The target was a phage-related protein from Xanthomonadaceae.

Target sequence: MSEILLFTVEEIFKLSGRPGPVLVPGILNKPSLPSIRIGTPIFIVTPSGDRIDTQIAGVEMINYGRMPLPDSPSAPIGLPSSLSKDQIPIGSKVYLTSTGGDRAGA

Starting minibinder sequence: GEELESVSEEDLEEARRFLSRVYGRPLVVSSERSRRRLKRFILRNGFRRVDDVDAAKGGRYSASDEDEEILEELFAQ

All structures and binding outcomes described here were computed from models of the complex, not measured.

The first design was R21P+F75K. In the starting binder, the initial template, R21 formed salt bridges with target E10 and E11 and lay against F13 and V24, while binder F75 touched target M67. The pair was predicted to be highly unfavorable and was discarded. No reliable pose emerged, but proline would remove the salt bridges and probably disturb the first helix; its effect could not be separated from that of F75K.

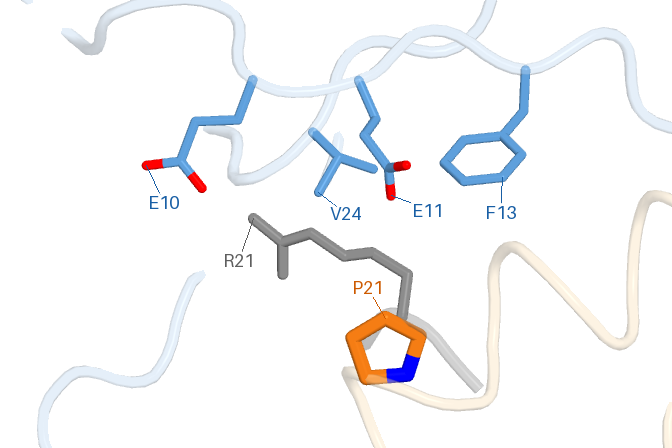
R21P laid onto the earlier pose, with the old side chain gray, the new one orange, and target E10, E11, F13 and V24 blue. Only one of the repeated predictions is pictured each time, with dashes for its possible hydrogen bonds; the discussion ignores those that don't recur across predictions.

In R25V+F47L, the original R25 touched target M67, and F47, on the binder's strand, met target L15 and made a backbone hydrogen bond to R18. Following these replacements, the binder was expected to bind about as strongly as before, and the template stood. L47 retained only the L15 contact and V25 had no steady partner, suggesting that the lost interactions were dispensable.

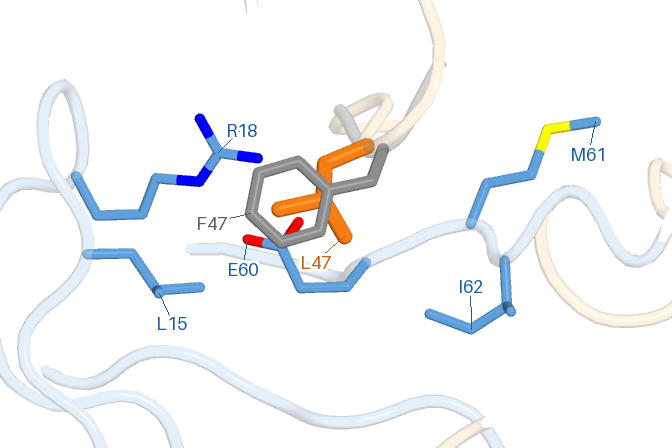
F47L beside target L15, R18, E60, M61 and I62.

V50I+D52E+K57N altered a valine that paired with the target's V59 backbone and touched V59 and M61, along with residues resting on target R37 and N29. With these in the sequence, predicted affinity was essentially unchanged, and none was kept. The pose shifted: I50 only touched V59, E52 and N57 disengaged, and binder R48 lost its backbone bond to target M61. New contacts from binder F18 and V53 may have compensated.

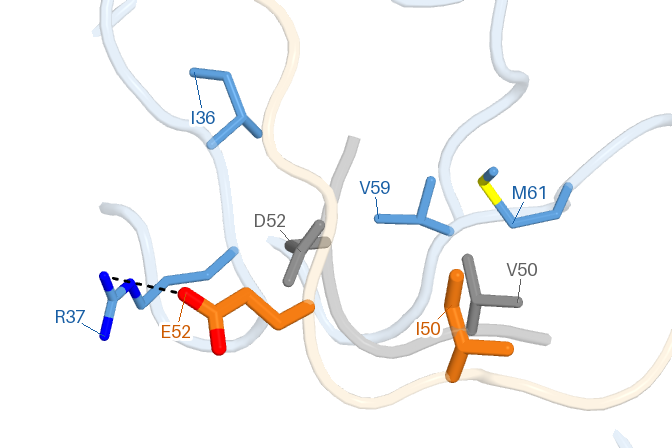
V50I and D52E with target I36, R37, V59 and M61.

F47I+D52S+F75Y replaced the binder's partners for target L15 and R18, for R37, and for M67, respectively. The combination was computed to be favorable and became the template. I47 now lay against target E60, while S52 and Y75 kept their predecessors' contacts. Binder G46 gained a backbone bond with target N63, binder A56 reached target M61, and binder E68 bonded to the target's R66 backbone. Longer strand pairing plausibly helped, although no single replacement could be credited.

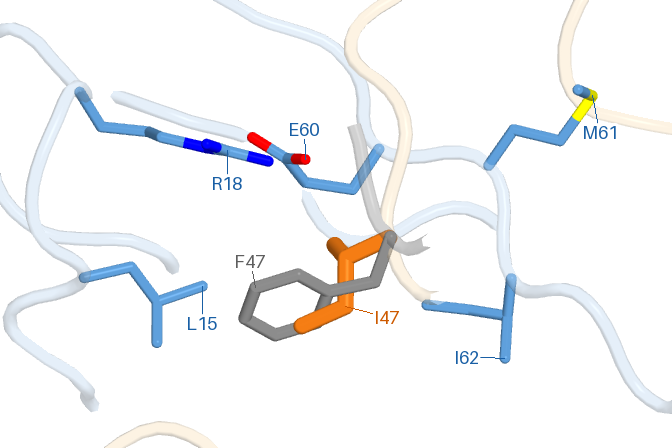
F47I among target L15, R18, E60, M61 and I62.

D51E lengthened a loop residue whose backbone bonded to that of target I38. Following this replacement, the modelled binder held the target about as strongly as before, so the template was retained. E51 kept the bond and added a salt bridge with target R37, perhaps too exposed to water to contribute much.

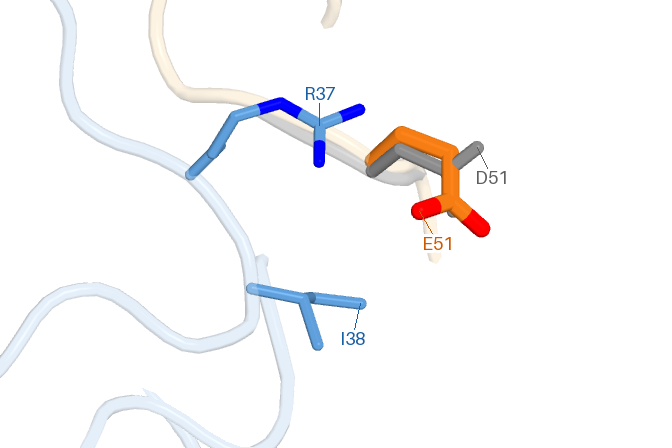
D51E beside target R37 and I38.

R48A shortened a strand residue that touched target M61 and paired with its backbone. Once alanine was in place, predicted affinity hardly moved, and the replacement was not adopted. Both interactions survived, implying that the long, charged side chain mattered less here than the main chain.

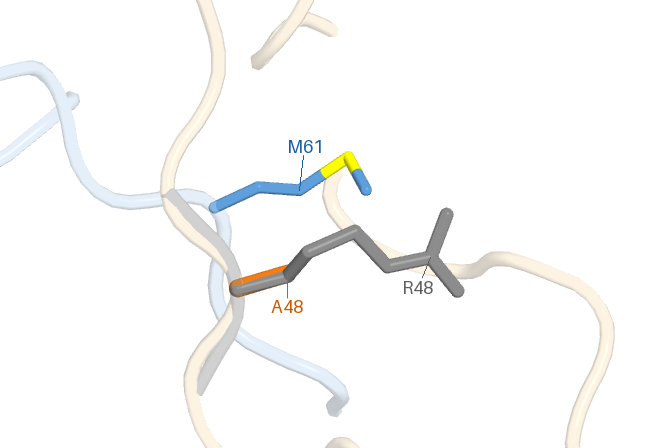
R48A against target M61.

Y75E put an acid in place of the ring resting on target M67. It had no appreciable predicted effect and was set aside. E75 still touched M67, presumably through its methylene groups, so an aromatic ring seemed unnecessary.

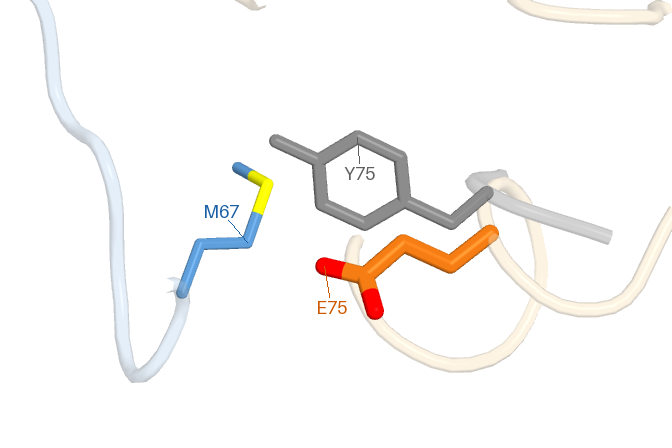
Y75E next to target M67.

N45H+R48F+D54L changed the same strand partner of target M61, together with two residues that only grazed target N63 and N29. Following these replacements, the binder was predicted to bind more weakly, and they were dropped. In a shifted pose, F48 left M61 for target I62 and R18, binder G46 lost its bond to target N63, and H45 and L54 made no lasting contact. Disrupted strand pairing was a likely cause, though the responsible replacement was not isolated.

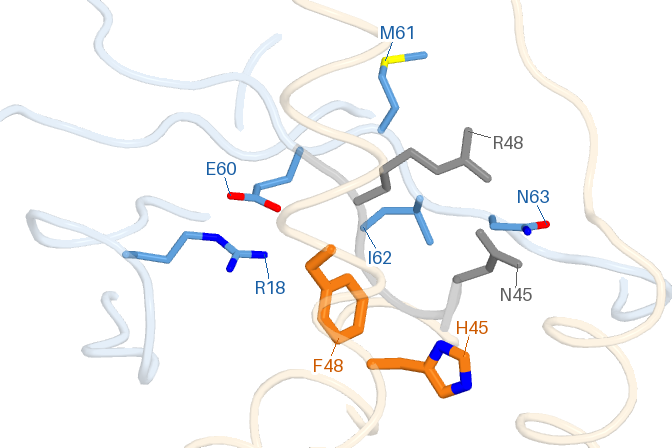
R48F and N45H with target R18 and E60 through N63.

In R25P+R48E+K57H, the template's R25 had no steady partner, R48 paired with target M61, and K57 touched target N29. With all three introduced, computed affinity was lower, and the template stayed. H57 bonded to the target's I27 backbone and reached L28, N29 and A75. However, E48 touched M61 without the backbone bond, and binder G46 also lost its pairing, which may have outweighed any gain from histidine.

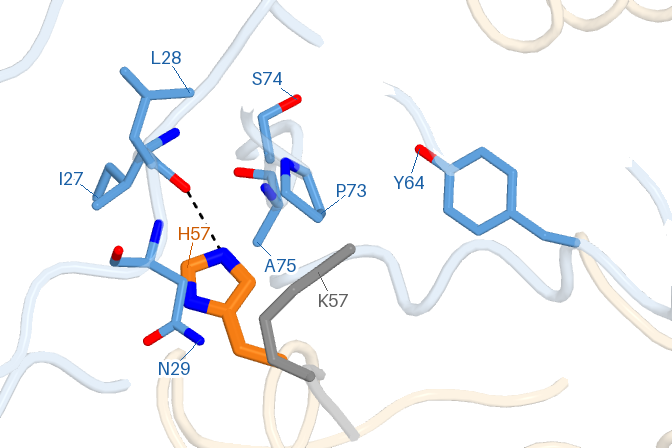
K57H near target I27 through N29 and P73 through A75.

V22S made polar a first-helix residue that lay against target I62. The predictions showed little effect, and valine was retained. S22 still touched I62, and binder F41 gained target N63 as binder R21 lost target F13. A small polar side chain apparently sufficed here.

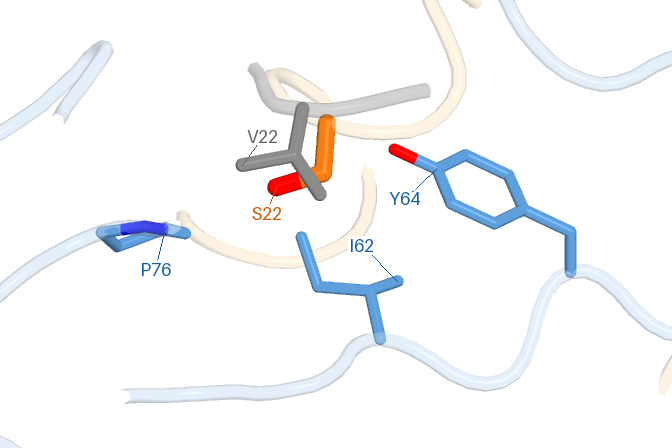
V22S with target I62, Y64 and P76.

K57Y replaced the lysine whose only partner was target N29. Following this replacement, the binder was expected to bind more strongly, and it became the template. Y57 hydrogen-bonded to the backbone of target I27, L28 and N29 and settled against L28, N29, S74 and A75. A rigid ring with a polar tip probably bridged these two target loops better than a flexible lysine.

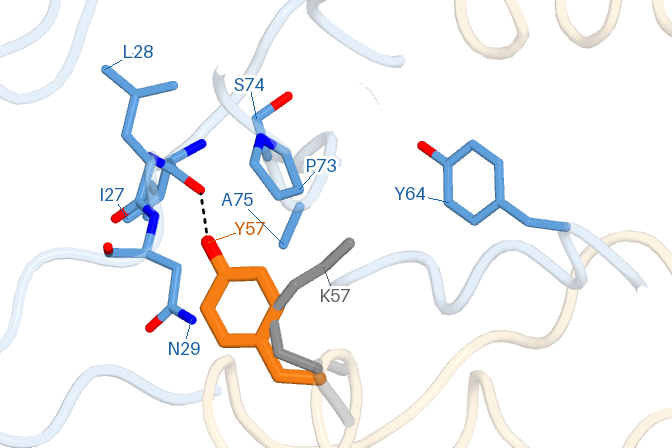
K57Y with target I27 through N29 and P73 through A75.

D51E+E68A combined a change at the backbone partner of target I38 with removal of a glutamate that touched target G65 and held R66 by a salt bridge and a hydrogen bond. Once both were in the sequence, predicted affinity was higher, and both were carried forward. E51 kept its bond, while A68 touched R66 and paired with its backbone. The binder's first helix also traded contacts, with L19 gaining target I62 as Y23 lost it. Since D51E alone had been neutral on an earlier template, alanine was the likelier contributor, perhaps by letting the backbones approach.

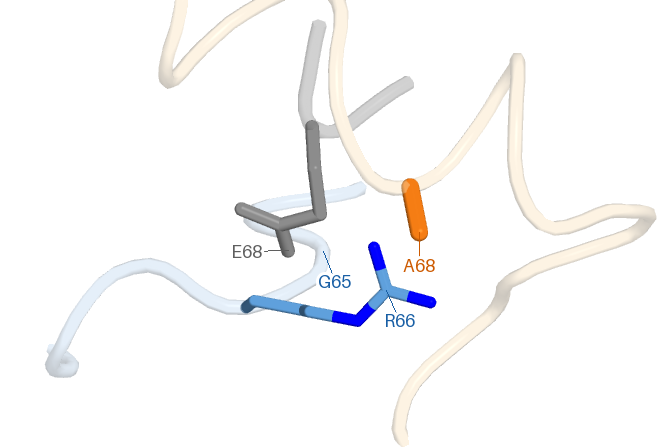
E68A beside target G65 and R66.

Y61R replaced a loop tyrosine that lay against target M61 and N63 and made a backbone bond to N63. The computed effect was negligible, so tyrosine stayed. R61 instead bonded to the backbone of target G65 and M67 and touched L69, apparently an even exchange.

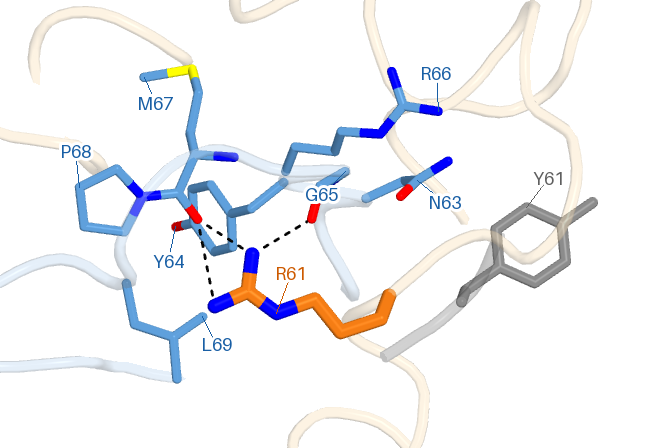
Y61R along target N63 through L69.

L71I moved the branch point of a fourth-helix side chain nestled against target Y64 and M67. Following this replacement, the modelled binder bound more weakly, and leucine was kept. I71 merely brushed M67 and no longer met Y64, suggesting that leucine's shape mattered beyond its hydrophobicity.

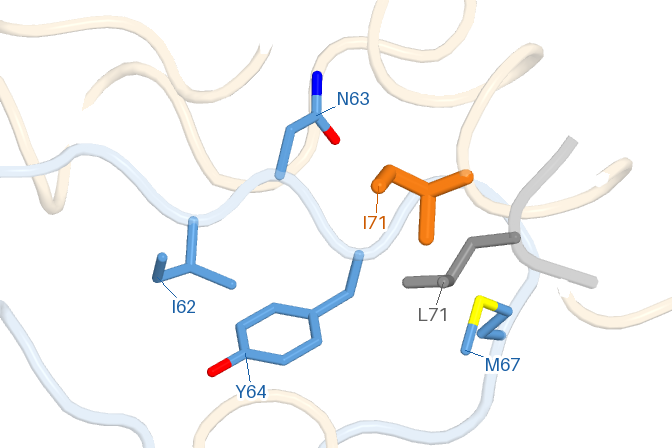
L71I with target I62, N63, Y64 and M67.

I47V+V50S+E51R changed residues whose backbones bonded to target R18, V59 and I38, respectively, with V50 also touching V59 and M61. With these in place, predicted affinity was far lower, and the design was rejected. V47 disengaged, S50 stayed against V59 and M61 without its backbone bond, and R51 bonded to target R37 instead of I38. Binder G46 also lost its pairing. A polar serine on a hydrophobic patch and a positive charge near R37 may together have loosened the strand.

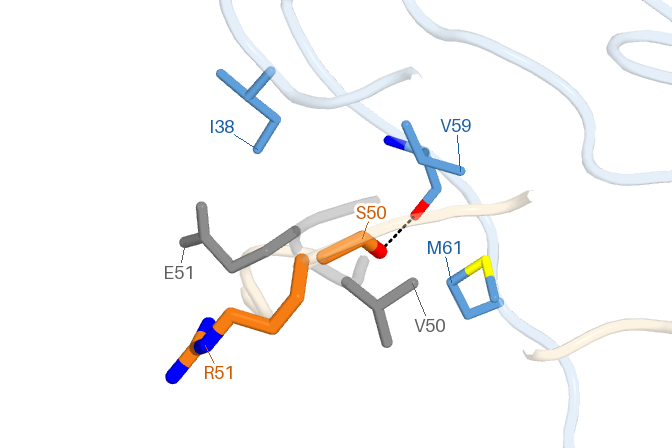
V50S and E51R with target I38, V59 and M61.

Y57L removed the tyrosine that bonded to the target's I27 backbone and touched L28, N29 and P73 through A75. It was predicted to make little difference and was not retained. L57 lost I27 and L28 but kept the rest, so tyrosine's earlier benefit probably owed more to nonpolar packing than to hydrogen bonding.

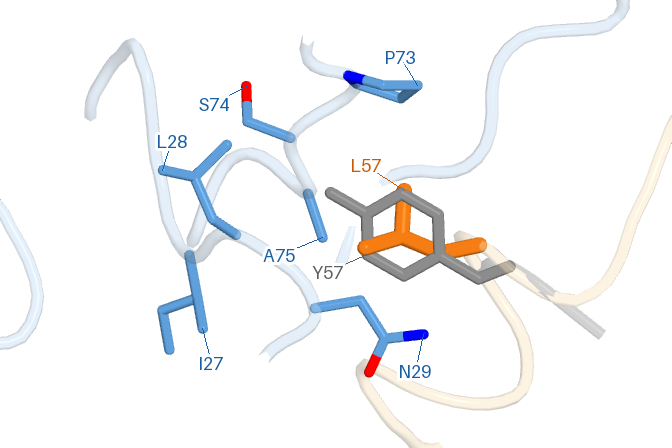
Y57L among target I27 through N29 and P73 through A75.

S62N altered a loop residue in only glancing contact with target N63. Following this replacement, the binder was expected to bind about as strongly as before, and the template remained. N62 found no consistent partner, as befitted a seemingly peripheral position.

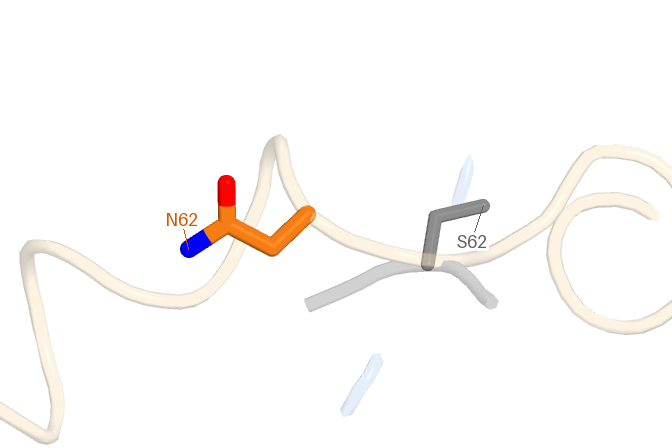
S62N, with the old binder laid onto the new pose and no target residue close enough to draw.

In R49P+R60M+Y61R, the template's R49 bonded to the target's A57 backbone and touched G58, R60 bonded to the backbone of target G65 and M67, and Y61 lay against target M61 and N63. The set was computed to be highly unfavorable and was discarded. P49 only skimmed target R18, V59 and E60; M60 engaged target Y64, L69 and P73; and R61 took over the bonds to G65 and M67. Because Y61R alone had been neutral, the loss probably involved the other replacements, particularly proline, which lacks an amide hydrogen and suits strands poorly.

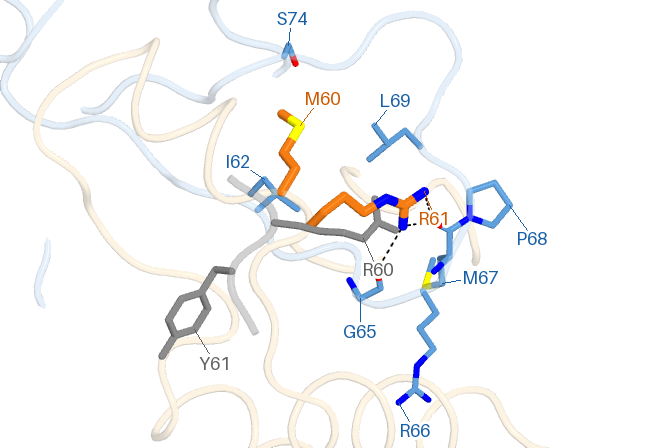
R60M and Y61R with target I62, G65 through L69, and S74.

The best design overall carried F47I+D51E+D52S+K57Y+E68A+F75Y. Its interface was modelled with confidence, and it was predicted to bind far better than the starting binder.

Final sequence: GEELESVSEEDLEEARRFLSRVYGRPLVVSSERSRRRLKRFILRNGIRRVESVDAAYGGRYSASDEDAEILEELYAQ

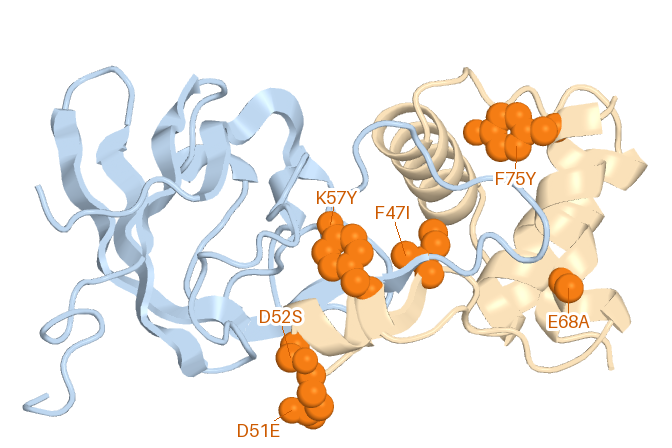
The final complex, with the target pale blue, the binder pale orange, and side chains differing from the start as orange spheres.

Taken together, the predictions favored a binder whose backbone paired with the target's, with binder G46, R48 and V50 meeting target N63, M61 and V59, and binder E51 and V53 meeting target I38 and I36. Arginine or alanine served at position 48, either acid at 51, and a branched hydrophobic residue at 50. In the first helix, binder F18 covered the hydrophobic patch around target F13, L15, V24 and I62, and binder R21 complemented target E10 and E11, although neither was tested alone.

Against the target's loops, the models favored tyrosine or leucine at binder position 57, leucine over isoleucine at 71, and probably a small residue at 68, whereas positions 22, 61, 62 and 75 tolerated the single replacements tried. They disfavored designs with proline in the first helix or the strand, serine at 50 alongside arginine at 51, or phenylalanine or glutamate at 48, though each of these cautions came from combined replacements.